# Tuning a helical minibinder against a GCN5-related N-acetyltransferase

The target was a GCN5-related N-acetyltransferase from Eubacteriales: MVIKIEIYELLKAFSMQKKCFKPIYEKYYDETSPCKESFAKFVSRTTKSSFQMYWIIDNSTKVGQIWIATKNDTAKLARLFVLPKYQYKGYATKAIIDIEKLYSYYNHWQLDTIKEEKKNVHLYQKLGYKPNGKEKIINDKMTITEFEKEINDERSN

The starting design was an 85-residue minibinder: MSPRLKRLKRRLMKVYRQAVKVQKEYNKILARMRRARKAGGAKAASGGSSPASRKALRAKQKILDKYAVKLRKTAKKILKEEAKQ

In silico complex, binder last:
């Protein structure tokens, strides 16, 4: 289940992001890592009406976050992370499905992911996301690859 | 870091802590209402929450909305000030 992150929860949300991305930074040394983001920058993201942060909830426990950004006809999974002790238990998969249902107006979906994180790549491919050929080399250990998915919505004519 | 940037960062955290304090008071009102319903049993189920409690929650929500605006405005000022440096 996903629920909107409220403004007074932002410090907790910011701290979770730092905790979840610190191991990724230590693995890849990405200068653009979310764990280096300032709290002011984190707060500023909430000023855009096209952007929303959600908690991933299991029985009232906040286990992760999923962020969505919309532009024109496209919805983007802007960020997705789960606390280490809850990883690989299906929470990310369920959160993506829940978000796609909540934003079912949008047929074209995008995300960026670390190419070298094979389990994450596999998860997105199982959900129907495919690489579109756009990549950005960050350093000798890390490449960002763009994935996309087209959802054919039979409810629209 | 500039003195203006330091002041803005302190203000951001002050506004945030004020918002959290108001949220705690909101949650206390909500918890008292839940306890009153449990203690009332069948009578509480037919009566619902008091108008005074609902009014107090609405007042707290309006204050929280004002703090959300202040928090976002302060964050934008910090980013603008950082871009000058």
């Amino acid at each position: 289940m996903v629920i909107k992150i409220e403004i007074y929860e932002l410090l907790k949300a910011f701290s979770m992001q730092k905790k979840c991305f610190k191991p990724i930074y230590e693995k890849y040394y990405d200068e653009t890592s979310p764990c280096k983001e300032s709290f002011a920058k984190f707060v500023s993201r909430t000023t855009k009406s096209s952007f929303q942060m959600y908690w991933i909830i299991d029985n009232s426990t906040k286990v992760g976050q999923i962020w969505i950004a919309t532009k024109n006809d496209t919805a983007k999974l802007a960020r997705l992370f789960v606390l280490p002790k809850y990883q690989y238990k299906g929470y990310a998969t369920k959160a993506i499905i829940d978000i796609e249902k909540l934003y079912s107006y949008y047929n074209h979906w995008q995300l960026d992911t670390i190419k070298e994180e094979k389990k994450n790549v596999h998860l997105y491919q199982k959900l129907g996301y495919k690489p579109n050929g756009k990549e950005k080399i960050i350093n000798d250990k890390m490449t960002i690859t763009e994935f996309e998915k087209e959802i054919n919505d039979e409810r629209s004519n | 870091m500039s003195p203006r940037l330091k002041r803005l960062k302190r203000r951001l955290m002050k506004v945030y802590r004020q918002a959290v304090k108001v949220q705690k008071e909101y949650n206390k009102i909500l918890a008292r209402m839940r306890r009153a319903r449990k203690a009332g049993g069948a009578k509480a189920a037919s009566g619902g929450s008091s108008p005074a409690s609902r009014k107090a929650l609405r007042a707290k929500q309006k204050i929280l909305d004002k703090y959300a605006v202040k928090l976002r405005k302060t964050a934008k000022k910090i980013l603008k000030e950082e871009a000058k440096q």

The site spanned two mostly helical stretches of the target, I7 to K12 and S38 to T47. Its nonpolar surface included I7, Y8, L11, F39, A40 and V43, with the hydroxyl-bearing S44, T46 and T47 alongside. The binder laid two helices across it. All structures described here, like every gain, loss and neutral result, were computational estimates rather than measurements.

Each mutant was made from, and compared with, the running best, initially the starting design.

## Helix 2 along target A40 to T47, and Y16 on helix 1

V20→W + R72→H came out far behind in the prediction. Binder R72 had hydrogen-bonded to target T46 and rested against I7 and T47, while binder V20 only grazed target Y8. The mutant could not be placed reliably on the target. Histidine may have lacked arginine's reach, or tryptophan may have crowded Y8.

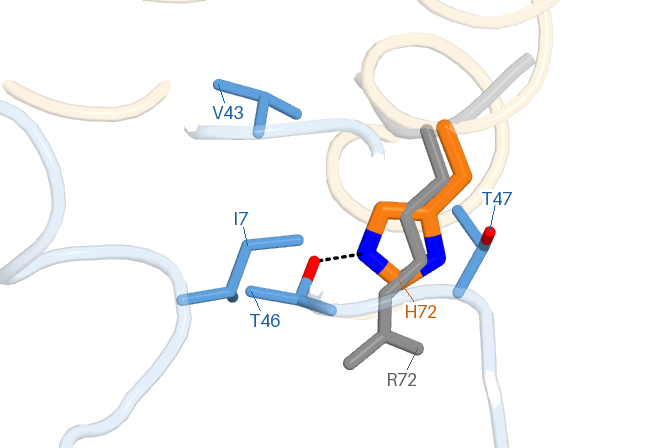
R72→H beside target I7, V43, T46 and T47, with the old side chain in gray, the new one in orange and target residues in blue. Each close-up shows one of several predicted models, with close polar atoms joined by dashes; the description keeps to bonds found in a majority of the models.

A75→D was predicted to impair binding severely. The methyl group of binder A75 had fitted against target A40 and V43, and with aspartate no convincing complex emerged. Burying a larger, charged group against these nonpolar residues probably cost both room and hydration.

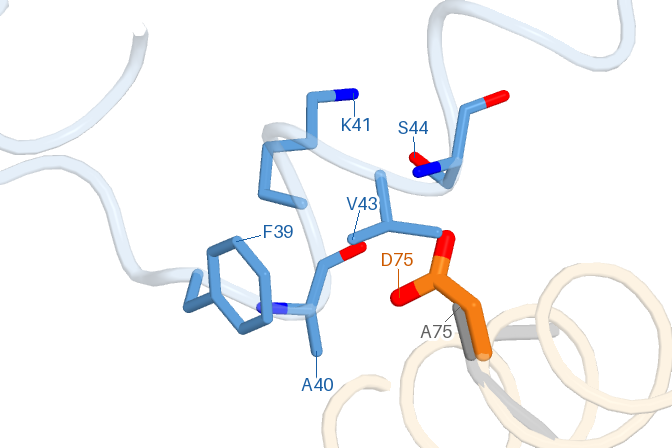
A75→D laid onto the earlier design's pose, near target A40, V43 and S44.

Y16→W + K76→I fell behind in the prediction. Binder Y16 had hydrogen-bonded to the backbone of target Y8 and L11 while nestling among Y8, L10, L11 and F39; tryptophan kept only the packing against L11. At binder position 76, lysine's contact with target T47 gave way to a faint touch on S44. Losing the tyrosine hydroxyl was a plausible cause, though it was not isolated.

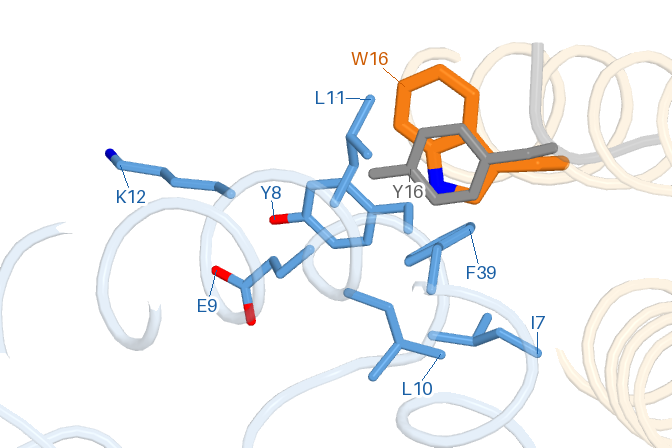
Y16→W among target Y8, L10, L11 and F39.

K76→F left predicted binding about the same. The ring kept lysine's contact with target T47 and added S44, but these small polar residues may have offered an aromatic group little to gain. Binder K76 stayed.

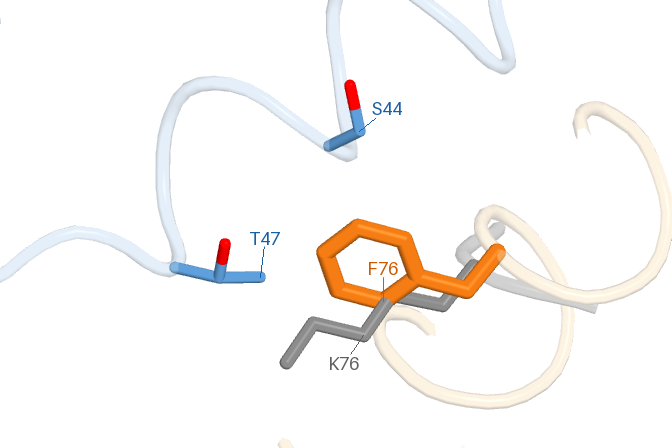
K76→F next to target S44 and T47.

Y16→W + L79→E was predicted to impair binding greatly. Besides removing the tyrosine hydroxyl, it put a carboxylate where binder L79 had lain against target A40 and K41. Pairing glutamate with that lysine might look attractive, but no dependable binding arrangement was found, and either substitution could have been responsible.

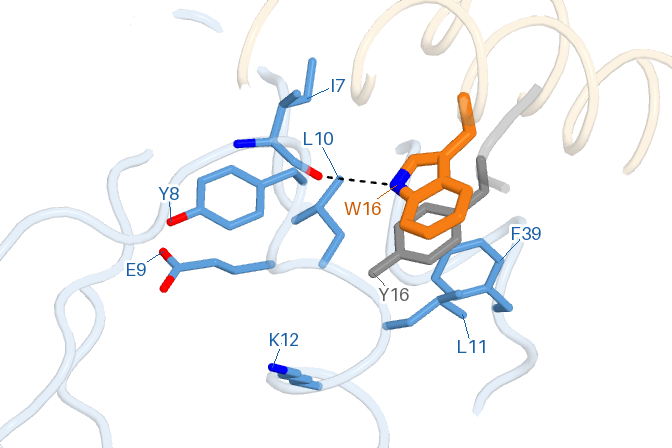
Y16→W with target I7 to K12 and F39.

## Around target F39 and the end of helix 2

L12→M + K70→M came out ahead in the prediction. On helix 1, binder M12 touched target F39 and A40 just as leucine had, while position 70 on helix 2 had no lasting target contact with either side chain. Flexible methionine may have fitted F39 more comfortably, but the contacts did not reveal which substitution helped. Both were carried forward in the new running best.

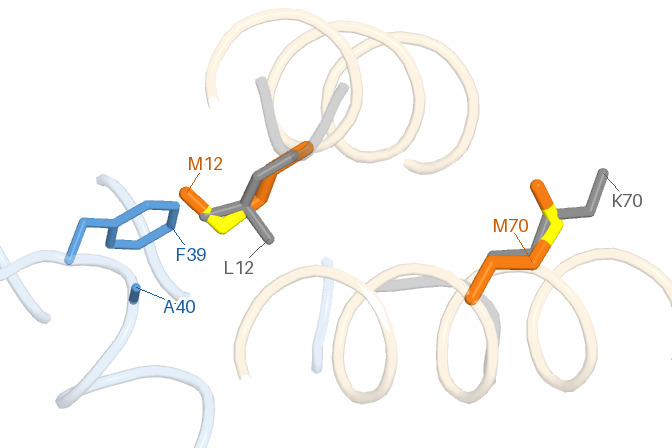
L12→M + K70→M, shown with target F39 and A40.

With Y16→W + V20→A, the design dropped far behind in the prediction. Binder W16 still met target L11 and F39, but lost the packing on Y8 and the backbone hydrogen bonds. Alanine also gave up valine's light touch on Y8, so both substitutions may have loosened the hold on that target tyrosine.

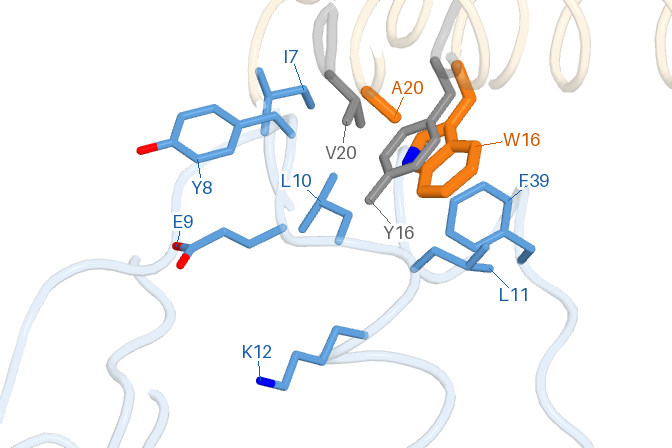
Y16→W + V20→A facing target Y8, L11 and F39.

E82→L was predicted to impair binding sharply. Neither glutamate nor leucine made a persistent target contact from this position near the end of binder helix 2, so the contacts left the result unexplained.

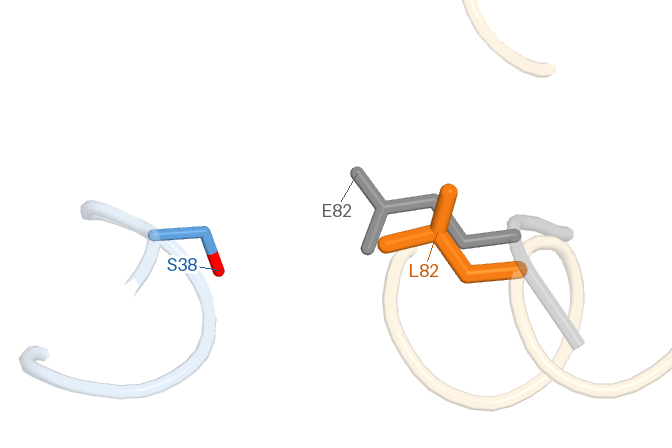
E82→L, with target S38 nearby.

M13→F finished roughly level in the prediction. Both side chains leaned on target F39 from binder helix 1, and bringing two aromatic rings together gave no evident advantage. The running best kept M13.

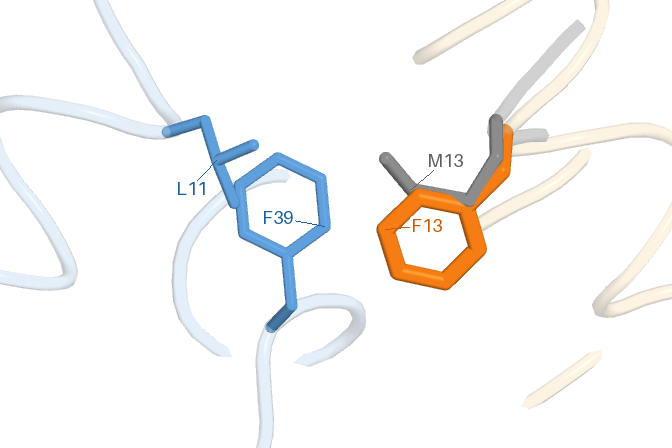
M13→F beside target L11 and F39.

Y16→F + Q23→N came out a long way behind in the prediction. Binder F16 stayed against target Y8 and L11 but lost F39 and, having no hydroxyl, the backbone hydrogen bonds. Binder N23 retained glutamine's packing on target Y8 and even added a hydrogen bond to it. The result fitted an anchoring role for the Y16 hydroxyl, although asparagine could have contributed to the loss.

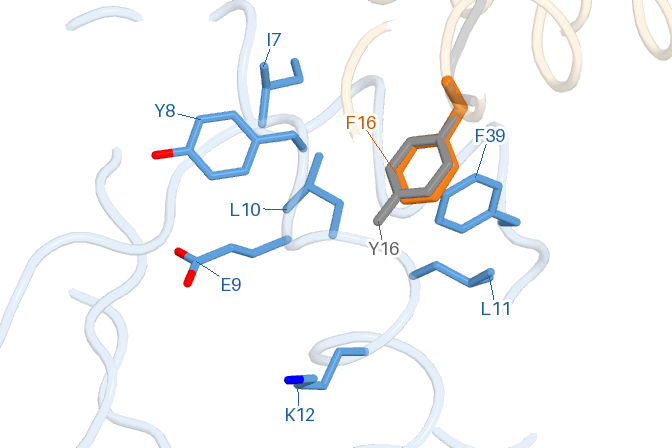
Y16→F among target Y8, L10, L11 and F39.

## The flanks at target K41 and Y8

L79→M was predicted to impair binding markedly. Methionine reached the same target residues as leucine, A40 and K41, and binder A75 gained a contact with target S44. Those contacts did not account for the drop; perhaps leucine's branched shape fitted in a way the unbranched chain could not.

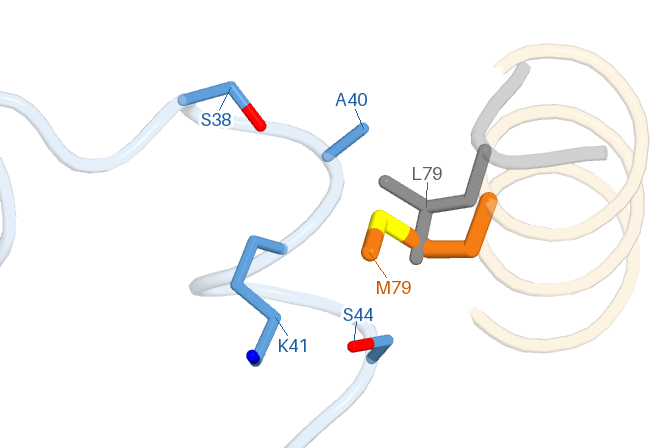
L79→M near target A40, K41 and S44.

R72→K + L79→A trailed far behind in the prediction, with no trustworthy placement on the target. Lysine preserved the charge of binder R72 but lacked the reach and forked end that probably suited hydrogen bonding to target T46. Alanine removed most of the side chain that had covered target A40 and K41. The two effects could not be separated.

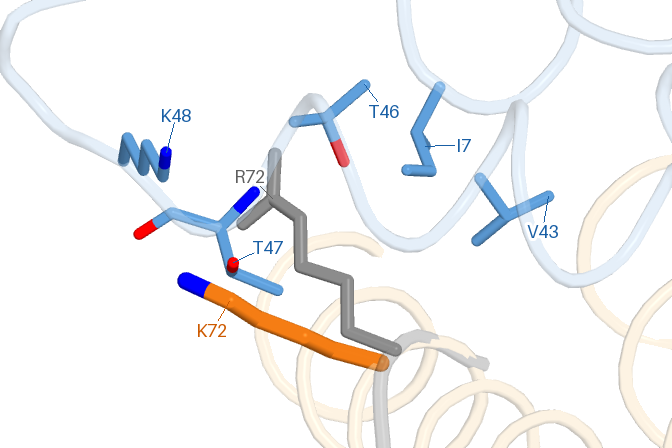
R72→K laid onto the earlier design's pose, near target I7, T46 and T47.

For Q23→M, the prediction was a large impairment of binding. On binder helix 1, methionine lay against target Y8 as glutamine had, so the contacts offered no explanation. A more hydrophobic side chain next to an aromatic ring was not automatically an advantage.

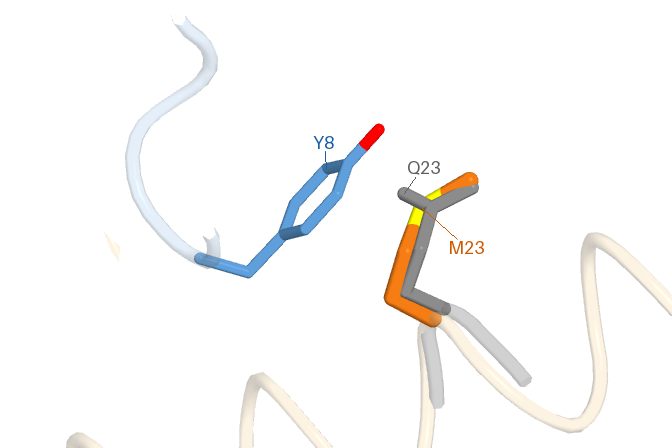
Q23→M beside target Y8.

L79→Y also landed far behind in the prediction. Leucine had sat against target A40 and K41, whereas the tyrosine mutant had no well-defined bound position. Together with the methionine result, this suggested that binder position 79 depended on shape as well as hydrophobicity.

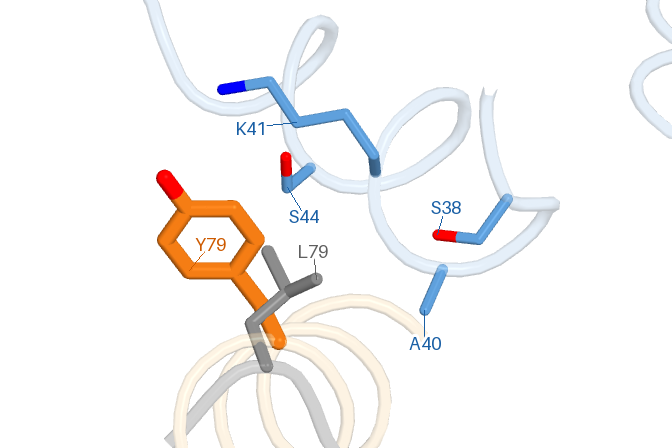
L79→Y laid onto the earlier design's pose, near target S38, A40, K41 and S44.

## Around target I7 and Y8, and the binder's periphery

L71→F was predicted to impair binding heavily. On helix 2, binder L71 had touched target I7 and V43; phenylalanine kept both and extended to L10 and F39. Meanwhile, binder Y16 lost its own contact with F39. The larger ring may have won its new contacts by disturbing a more valuable neighbor.

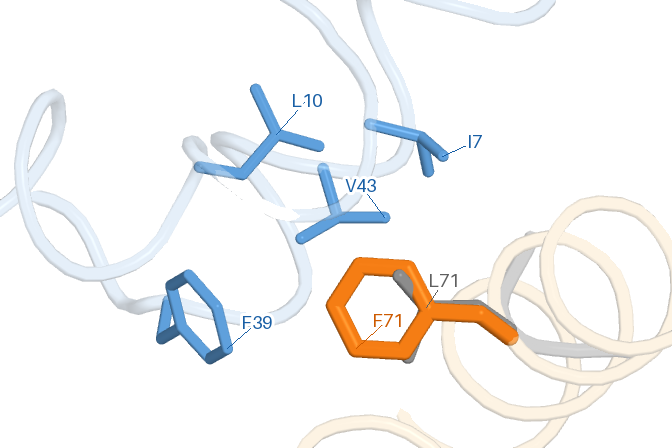
L71→F among target I7, L10, F39 and V43.

E82→N came out far behind in the prediction. Like glutamate, asparagine had no stable target contact, and elsewhere binder R72 slipped off target I7. Since leucine and asparagine both removed a negative charge, E82 may have mattered electrostatically in this lysine- and arginine-rich binder, though the contacts did not establish that.

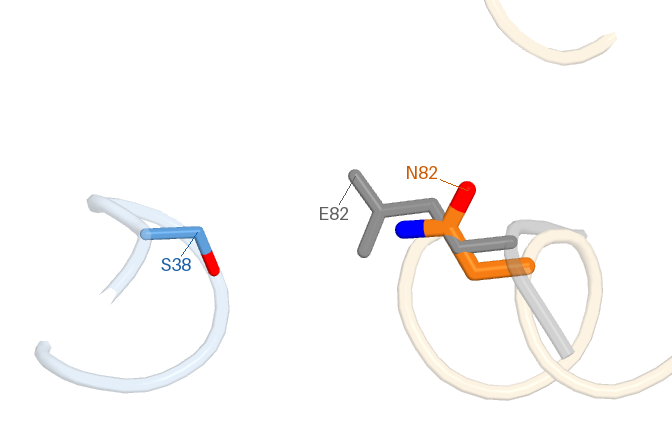
E82→N, with target S38 nearby.

Q23→G was predicted to improve binding. Glycine only brushed target Y8, where glutamine had packed, but binder V20 and L64 now closed against that tyrosine from the two helices. Glycine usually destabilizes a helix, yet here removing the side chain seemed to let nonpolar neighbors approach, which methionine had not done. Binder R72 again lost target I7, making that loss an unlikely sole explanation for the previous mutant. G23 joined the running best.

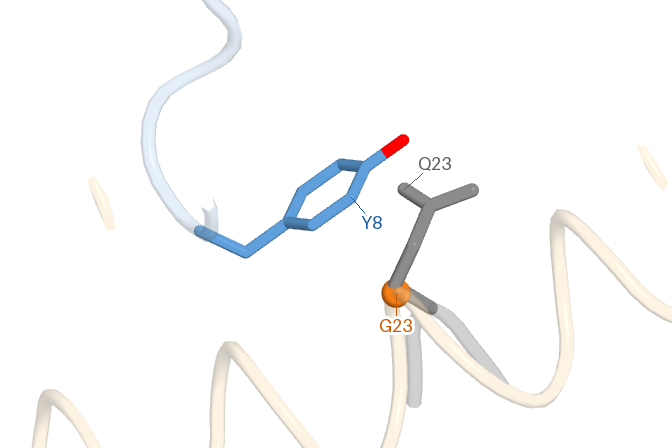
Q23→G beside target Y8.

G47→A made no appreciable difference to predicted binding. This binder loop position lay away from the target with either residue, so the added methyl group had no partner there. Glycine was retained.

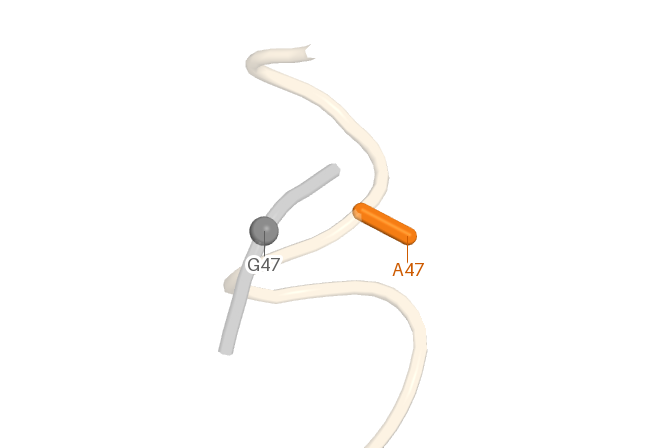
G47→A, with no target residue close enough to be drawn.

## The whole interface

The best design overall carried L12→M + Q23→G + K70→M and came out far ahead of the start in the prediction, with a confidently modelled interface. Its sequence was: MSPRLKRLKRRMMKVYRQAVKVGKEYNKILARMRRARKAGGAKAASGGSSPASRKALRAKQKILDKYAVMLRKTAKKILKEEAKQ

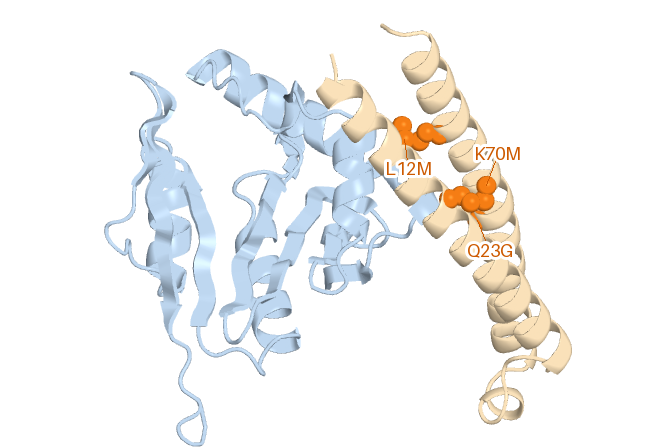
The final complex, with the target in pale blue, the binder in pale orange and the side chains that differ from the start as orange spheres.

On binder helix 1, the predictions favored tyrosine at 16, its ring against target Y8, L11 and F39 and its hydroxyl suited to the backbone hydrogen bonds seen with Y8, L10 and L11. Every replacement fell behind, although each came with a second substitution. They also favored nonpolar side chains at binder positions 12 and 13 over target F39, and glycine at 23, which apparently left room for binder V20 and L64 around target Y8.

On helix 2, they favored compact nonpolar residues: binder A68 and L71 against target I7, L71 and A75 against V43, and A75, I78 and L79 around A40. Binder R72 supplied hydrogen bonding to target T46, though it was never changed alone, and glutamate was preferred at 82 despite having no steady contact. Binder positions 13 and 76 tolerated phenylalanine. The predictions argued against aspartate at 75, aromatic bulk at 71 or 79, and methionine at 23 or 79: on this surface, close fit appeared to count for more than added contacts.